# Reshaping a nanobody interface with a RelE/ParE family toxin

A phenylalanine juts from a helix of this type II toxin-antitoxin system RelE/ParE family toxin. Around it lie aliphatic side chains, charged residues and the edge of a strand, together forming the site that a nanobody covered with its CDR2 and CDR3 loops.

Target sequence: MFDVITHPDALLELKQLPDELRGRMFRLIERLRMDGNQLKMPHSKVIGGGLFELRIGDKNIARTLYAFEIDQRIYLLHAFVKKTQKTPTGTIEIARKRLKEMNK

Starting nanobody: EVQLQESGGGLVQAGGSLRLSCAASGSIFSLLNIGWYRQAPGKQREVVAVIYNNGITFYVDSVKGRFTISRDNAKNTVYLQMNSLKPEDTAVYYCNVFMFRPLFIDEWGKGTLVTVSS

Predicted complex (target, then binder):
Amino acid sequence: MFDVITHPDALLELKQLPDELRGRMFRLIERLRMDGNQLKMPHSKVIGGGLFELRIGDKNIARTLYAFEIDQRIYLLHAFVKKTQKTPTGTIEIARKRLKEMNK
Amino acid sequence: EVQLQESGGGLVQAGGSLRLSCAASGSIFSLLNIGWYRQAPGKQREVVAVIYNNGITFYVDSVKGRFTISRDNAKNTVYLQMNSLKPEDTAVYYCNVFMFRPLFIDEWGKGTLVTVSS
Repeated sequence: MFDVITHPDALLELKQLPDELRGRMFRLIERLRMDGNQLKMPHSKVIGGGLFELRIGDKNIARTLYAFEIDQRIYLLHAFVKKTQKTPTGTIEIARKRLKEMNK
Repeated sequence: EVQLQESGGGLVQAGGSLRLSCAASGSIFSLLNIGWYRQAPGKQREVVAVIYNNGITFYVDSVKGRFTISRDNAKNTVYLQMNSLKPEDTAVYYCNVFMFRPLFIDEWGKGTLVTVSS
């Protein structure tokens, strides 16, 4: 099992998800905690640069960017809703900034 | 259900120190992640520091080296030691607890005012 550490701003974003999406995301985070790096598509997508993306539902309308660290830790970095098929601009940059903040 | 009580706020001169306390009710304290947030007039609430249940800490850059978060699981209390205080630290400080499992908890205290005069 992995130790899930949520960046404070990501926690706020998760809490602000619509109720159904929030419940589904919390269940997926629990699977991530248990399965770790064994969690694959369609539930997890490799983003690159050490980042991964949790994905919810048939249309994948809620996302959480995360990273693995040493000692079986997972940082949750940025949660958001896709309102279109396009990933919102700057989500990867937000997640990388927050990863740097967690590692300081 | 977790209930929170902050204490230790007040008026202090720049360069001074304060220690905030957040006492939590309940037997699950050691499982909780606990944070201090602050809100200055006309600004959004921002994170100050978090101490996770495994002892990892997080600090916003503006307080690193000046503020220290700690927890005492025997007393169900989290502390924020604030040193070298500046007028820009003036805000209402809120204690927050959160936990994802075994059940979701997200509870806030009522806040304690810290005023730093020049």

Residues are numbered sequentially along each chain, not by an antibody scheme. All structures and binding effects here are computed estimates that only experiments could confirm. Each variant was compared with the parent, meaning the best design up to that point.

## The aromatic residues of CDR2 and CDR3

F98L replaced a CDR3 phenylalanine that rested against the target's Leu11. The variant ranked far worse, and no reliable binding pose emerged. Leucine is also hydrophobic, so the ring's size or flat shape probably mattered.

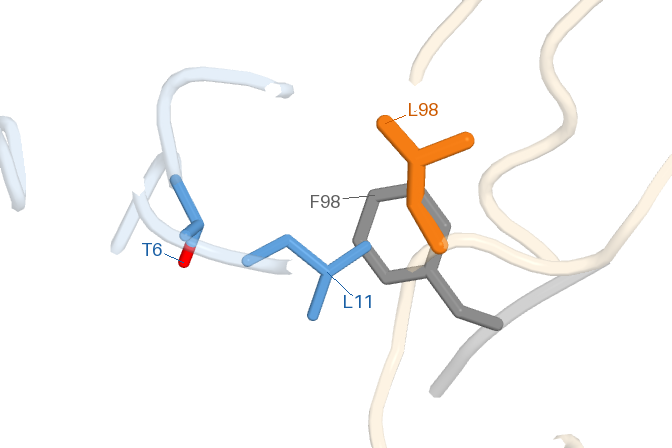
F98L overlaid on the parent's pose near Thr6 and Leu11, with the old side chain gray, the new one orange and target residues blue. These views use one predicted model apiece and draw its polar contacts as dashes; only those that persist from model to model count as bonds in the text.

F100K put a charge where the binder's Phe100 touched the target's Thr6, Leu11 and Phe26. It underperformed in silico. Lysine kept only Phe26, and the binder's Phe104 lost its contacts, suggesting that a charged group suited this largely nonpolar patch poorly.

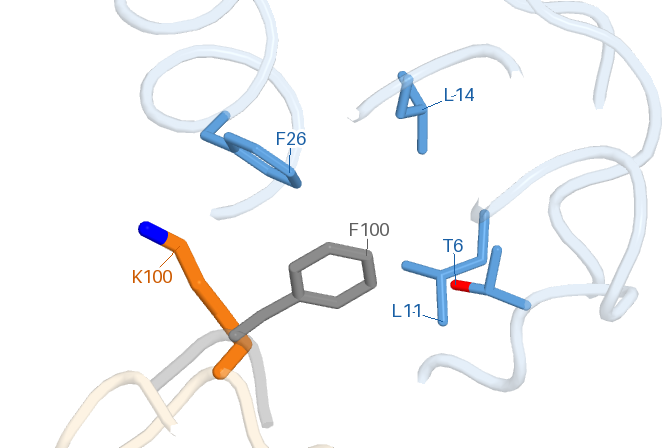
F100K with the target's Thr6, Leu11, Leu14 and Phe26.

Y52R/N54R/F100L combined another replacement of Phe100 with two in CDR2. There, Tyr52 lay against the target's Ile5 and Thr6 and hydrogen-bonded to the Thr6 backbone, while Asn54 bonded to the target's Asp3. The result was far inferior by the score, with no dependable pose. Two long arginines may have disrupted the fit along the strand, though no replacement was isolated.

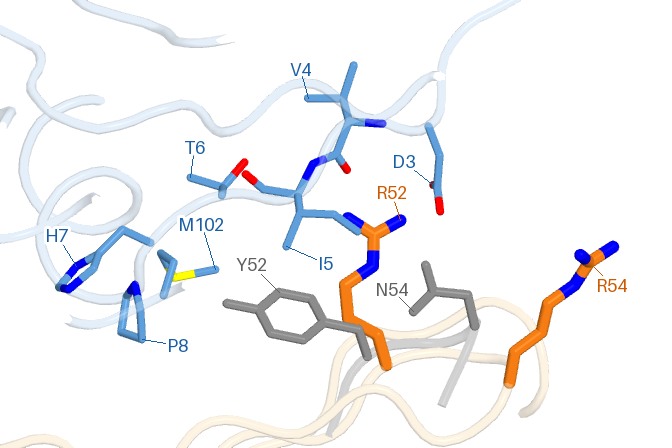
Y52R/N54R overlaid on the parent's pose along target residues Asp3 to Pro8.

F58S/F98L/F104W altered three binder rings: Phe58, against the target's His7, Pro8, Glu101 and Met102; Phe98, against Leu11; and Phe104, against Lys15 and Phe26. This variant also ranked far worse and could not be placed with confidence. F98L had done as much alone, so little could be learned about the other two.

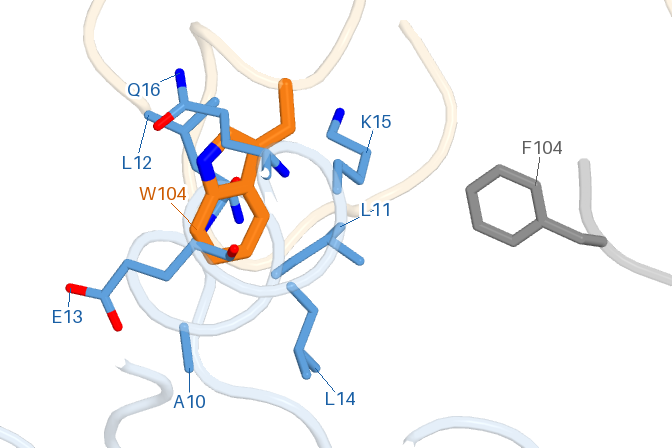
F104W overlaid on the parent's pose near the target's Leu11, Leu14 and Lys15.

## CDR3 against the target helices

F100Y added a hydroxyl to the ring touching the target's Thr6, Leu11 and Phe26. It outperformed the starting design in silico and became the parent. Tyrosine traded Thr6 and Leu11 for Ile29 while keeping Phe26, which the binder's Phe98 now reached too. Better coverage of the Phe26 helix may explain the gain.

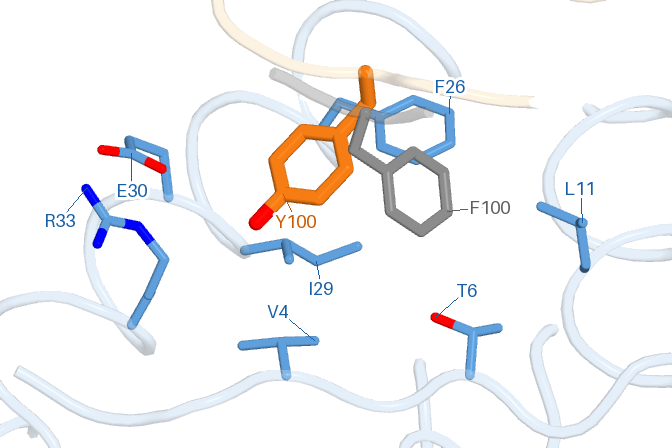
F100Y with the target's Thr6, Leu11, Phe26 and Ile29.

R101P removed a binder arginine that formed a salt bridge with the target's Glu30 but also leaned on the like-charged Arg33. The variant was inferior by the score. Proline touched Phe26 instead, while the binder's Phe98 lost Phe26 and Tyr100 lost Ile29. Both the missing charge pair and a stiffer backbone could have contributed.

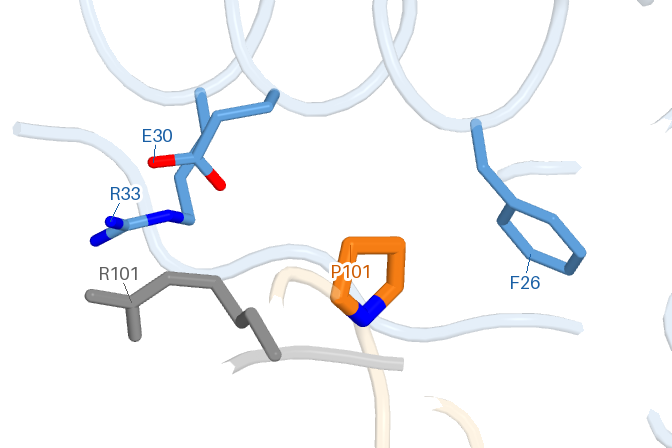
R101P with the target's Phe26, Glu30 and Arg33.

D106E lengthened the binder acid paired with the target's Lys15. It ranked about level with the parent and was not kept. Glutamate preserved the salt bridge, so either length apparently served.

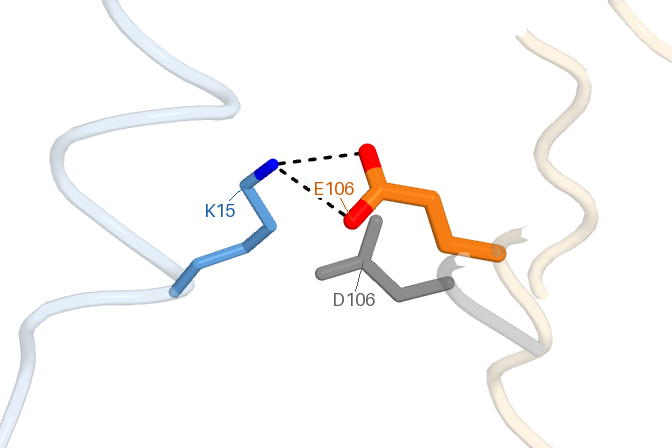
D106E with the target's Lys15.

## Across both loops

In F58Q/Y100W/R101H, the binder gave up Phe58 over the target's His7, Pro8, Glu101 and Met102, Tyr100 against Phe26 and Ile29, and Arg101 beside Glu30 and Arg33. It underperformed badly in silico, yielding no trustworthy pose. Losing the broad ring at 58 was one plausible cause among the three.

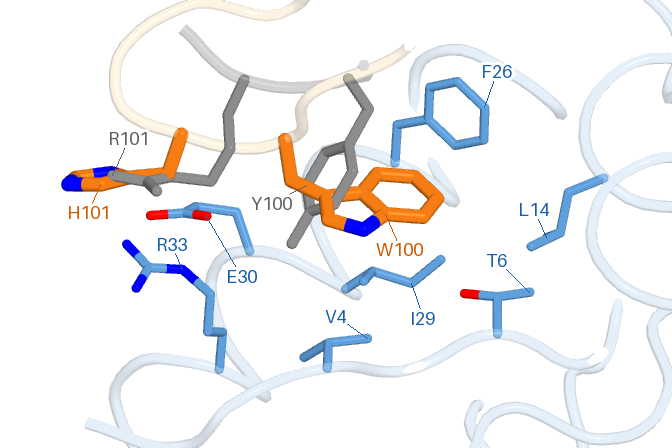
Y100W/R101H with the target's Phe26, Ile29, Glu30 and Arg33.

I56N/Y100F/R101Y changed the same two CDR3 positions along with Ile56, which touched the target's Ile5 and Arg73. The combination ranked far worse. Asn56 kept only Ile5, Phe100 returned to its original contacts, and Tyr101 met Glu30 without a salt bridge. Undoing F100Y probably cost something, and the polar residue at 56 may have added to it.

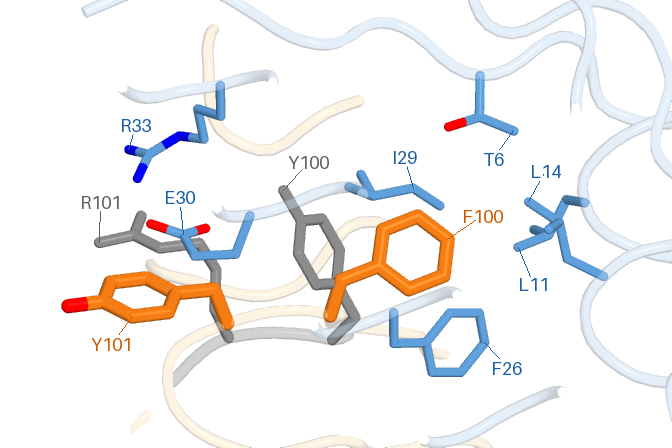
Y100F/R101Y with the target's Leu11, Phe26, Ile29 and Glu30.

N53S/F98N/Y100W involved Asn53, which had no steady target contact; Phe98, now touching the target's Leu11, Lys15 and Phe26; and Tyr100, against Phe26 and Ile29. It was inferior by the score. Ser53 stayed out of contact and Trp100 added Leu14, but Asn98 retained only Leu11. The extra reach at 100 may not have offset the lost ring at 98.

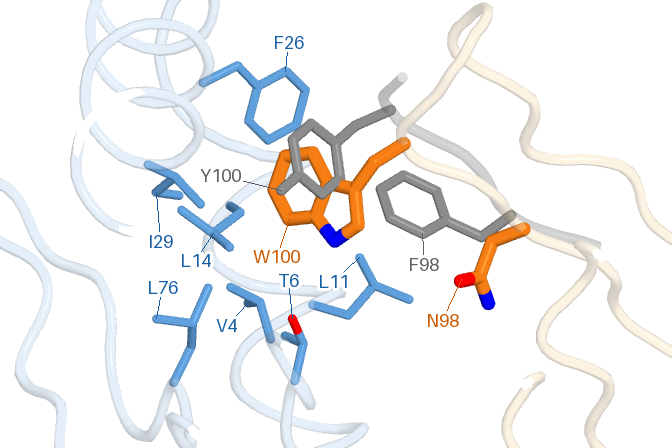
F98N/Y100W with the target's Leu11, Leu14, Phe26 and Ile29.

N54T/F58W/Y100S replaced the binder's hydrogen-bond partner for the target's Asp3, its ring over His7 and Pro8, and its tyrosine against Phe26 and Ile29. This variant underperformed in silico. Thr54 touched Asp3 without bonding, Trp58 lost the target's Glu101, and Ser100 lost Ile29. Any of these losses could have been responsible.

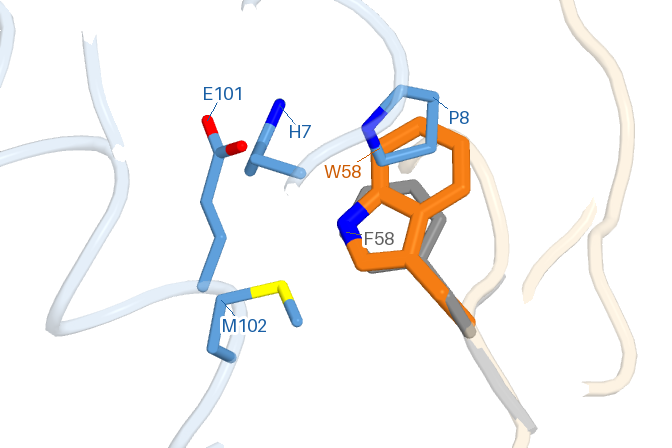
F58W with the target's His7, Pro8, Glu101 and Met102.

F98Y/P102E/D106E changed the CDR3 ring against the target's Leu11, Lys15 and Phe26, a proline with no steady contact, and the acid paired with Lys15. It ranked better, and all three replacements passed into the new parent. Tyr98 touched only Leu11, Glu102 grazed the target's Glu30, and Glu106 kept the salt bridge. The binder's Tyr100 left Ile29 and hydrogen-bonded to Thr6, while its Phe104 gained Leu11. Since D106E alone had been neutral, the benefit more likely involved the other two, perhaps by letting the loop settle differently.

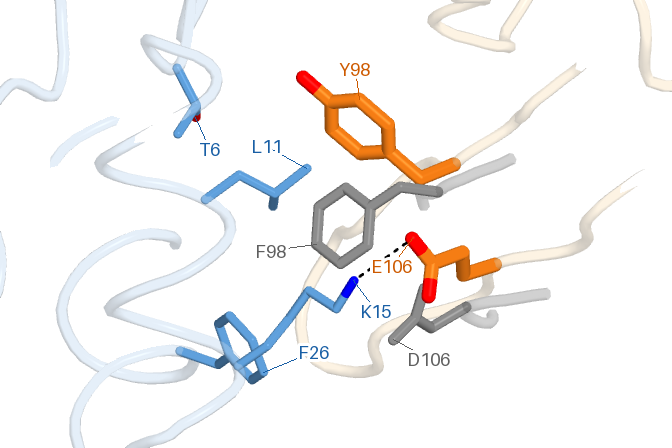
F98Y/D106E with the target's Thr6, Leu11, Lys15 and Phe26.

## The patch around Phe26

Y100L removed the binder tyrosine that bonded to the target's Thr6 and touched Phe26. The variant proved superior by the score and became the parent. Leucine contacted both Phe26 and Ile29, the binder's Tyr52 regained side-by-side contact with Thr6, and its Glu102 reached the target's Arg27. A compact nonpolar fit seemed to be worth more here than the hydrogen bond.

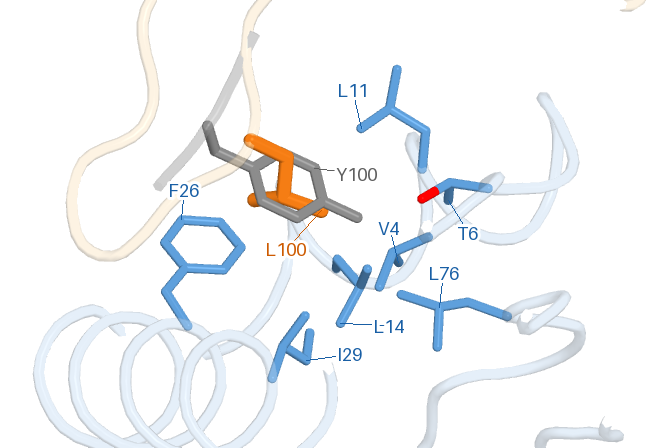
Y100L with the target's Thr6, Leu14, Phe26 and Ile29.

L100N exchanged that leucine, nestled against the target's Phe26 and Ile29, for a polar residue of similar size. It ranked far worse. Asparagine hydrogen-bonded to the backbone of the target's Val4 but lost both hydrophobic contacts, again suggesting that nonpolar surface counted for more.

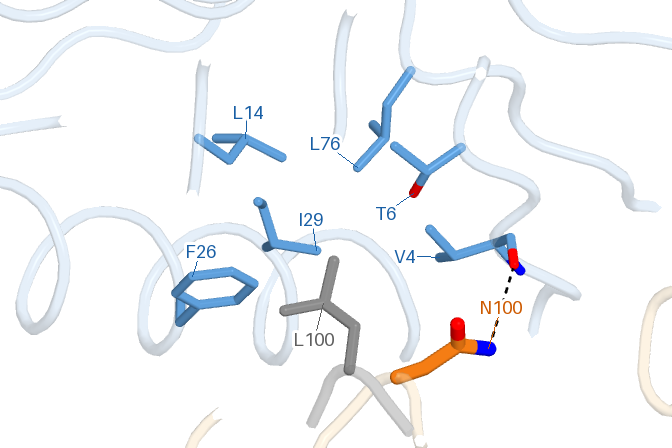
L100N with the target's Val4, Phe26 and Ile29.

## The strand edge and the Lys15 side

T57Q altered a CDR2 threonine with no steady target contact. The score was essentially unchanged, and the parent stayed. Glutamine made no lasting contact either, which probably explains the indifference.

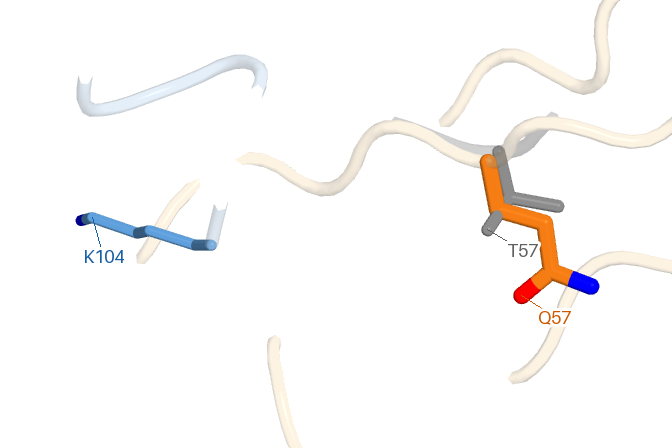
T57Q with the target's Lys104.

Y52G removed the binder side chain that lay against the target's Ile5, Thr6 and Met102, at the residue bonding to the Thr6 backbone. The variant was far inferior by the score and had no reliable pose. Tyr52 thus appeared to be an anchor, although glycine's flexibility could also have unsettled the loop.

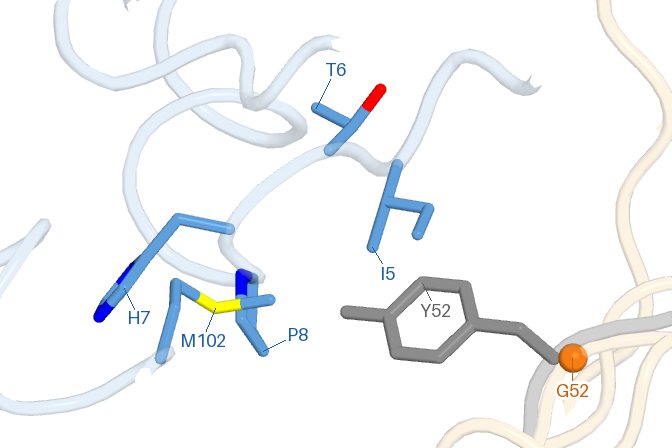
Y52G overlaid on the parent's pose near the target's Ile5, Thr6 and Met102.

N54Y/R101H/E106W put rings in place of the binder's Asn54, bonded to the target's Asp3; Arg101, now touching only Arg33; and Glu106, paired with Lys15. It underperformed by a wide margin in silico. Tyr54 touched Asp3 without bonding, His101 only brushed Glu30 and Arg33, and Trp106 spread over Leu11, Leu12 and Lys15. The added bulk apparently could not make up for the lost hydrogen bond and salt bridge.

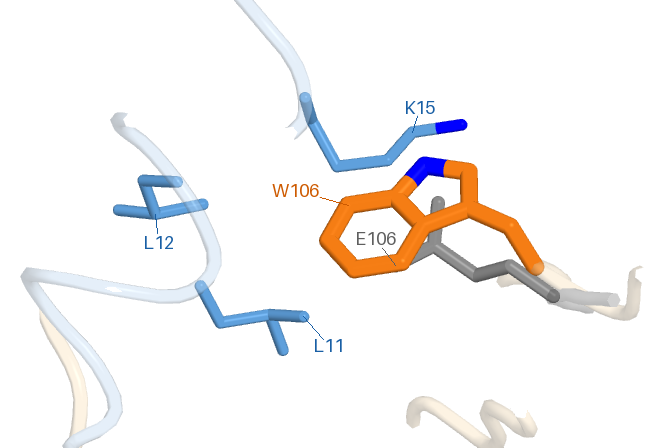
E106W with the target's Leu11, Leu12 and Lys15.

F104Y added a hydroxyl to the binder ring contacting the target's Leu11, Lys15 and Phe26. It ranked about the same and was not adopted. Tyrosine kept all three contacts, suggesting that the ring did the work.

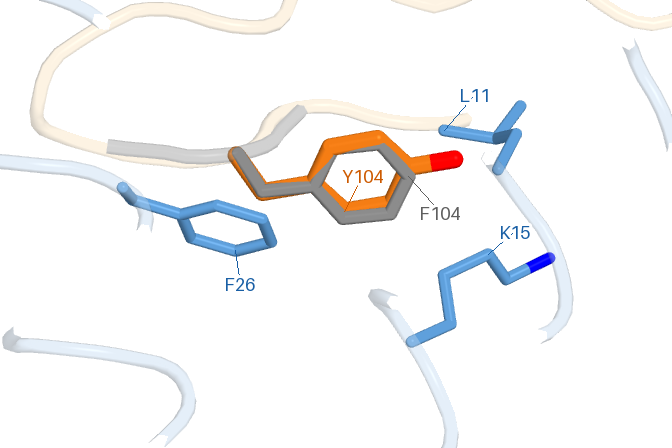
F104Y with the target's Leu11, Lys15 and Phe26.

T57S/Y98A/L100V shrank the binder's noncontacting Thr57, its Tyr98 against the target's Leu11, and its Leu100 against Phe26 and Ile29. The variant ranked far worse. Ser57 made no steady contact and Val100 kept both partners, but Ala98 scarcely reached Leu11, and CDR2 lost contacts with Ile5 and Thr6. Removal of the ring at 98 was the likeliest cause, given the earlier replacements there.

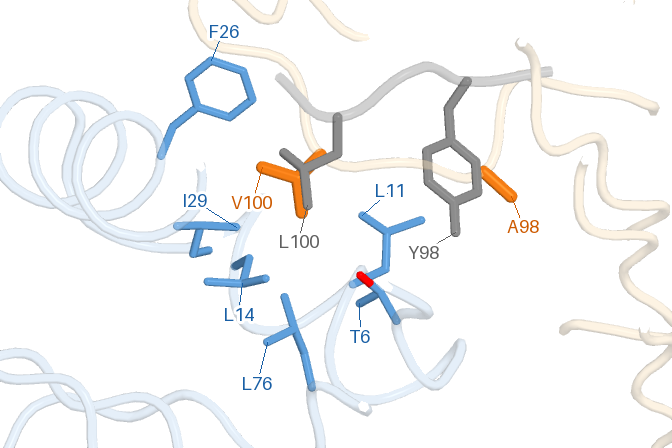
Y98A/L100V with the target's Leu11, Phe26 and Ile29.

## What the site asks of a binder

The best design carried F98Y/F100L/P102E/D106E. It ranked far better than the starting nanobody, and its interface was predicted with confidence.

Final nanobody: EVQLQESGGGLVQAGGSLRLSCAASGSIFSLLNIGWYRQAPGKQREVVAVIYNNGITFYVDSVKGRFTISRDNAKNTVYLQMNSLKPEDTAVYYCNVYMLRELFIEEWGKGTLVTVSS

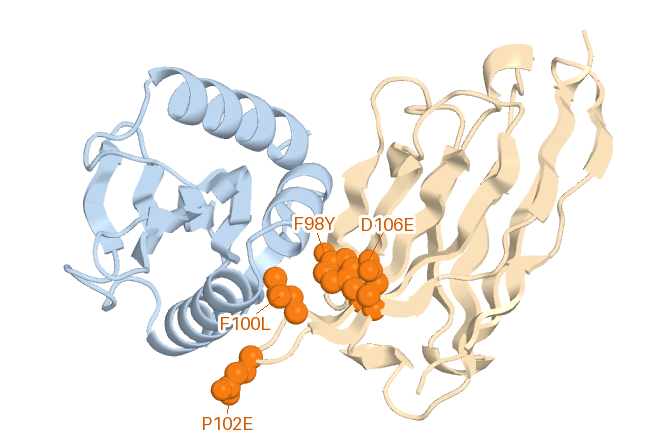
The final complex, with the target pale blue, the binder pale orange and side chains that differ from the start as orange spheres.

In CDR3, the predictions favored an aromatic ring at 98 against the target's Leu11 and a nonpolar side chain at 100 against Phe26 and Ile29, with leucine the best of those tried. Phenylalanine or tyrosine served at 104, and either acid at 106 paired with the target's Lys15. The binder's Glu102 reached Arg27, though its contribution was never isolated. No variant replacing the binder's Arg101 ranked better, even though its salt bridge to Glu30 was absent from the final model.

In CDR2, the predictions favored keeping Tyr52 along the target's Ile5 and Thr6. With less certainty, since they were replaced only in combinations, they also favored Asn54 bonded to Asp3, Ile56 against Ile5 and Arg73, and Phe58 over His7 and Pro8. The changes to avoid were removing the ring at 52 or 98, placing lysine or a small polar residue at 100, and probably trading the polar pairings at 54 and 106 for bulk.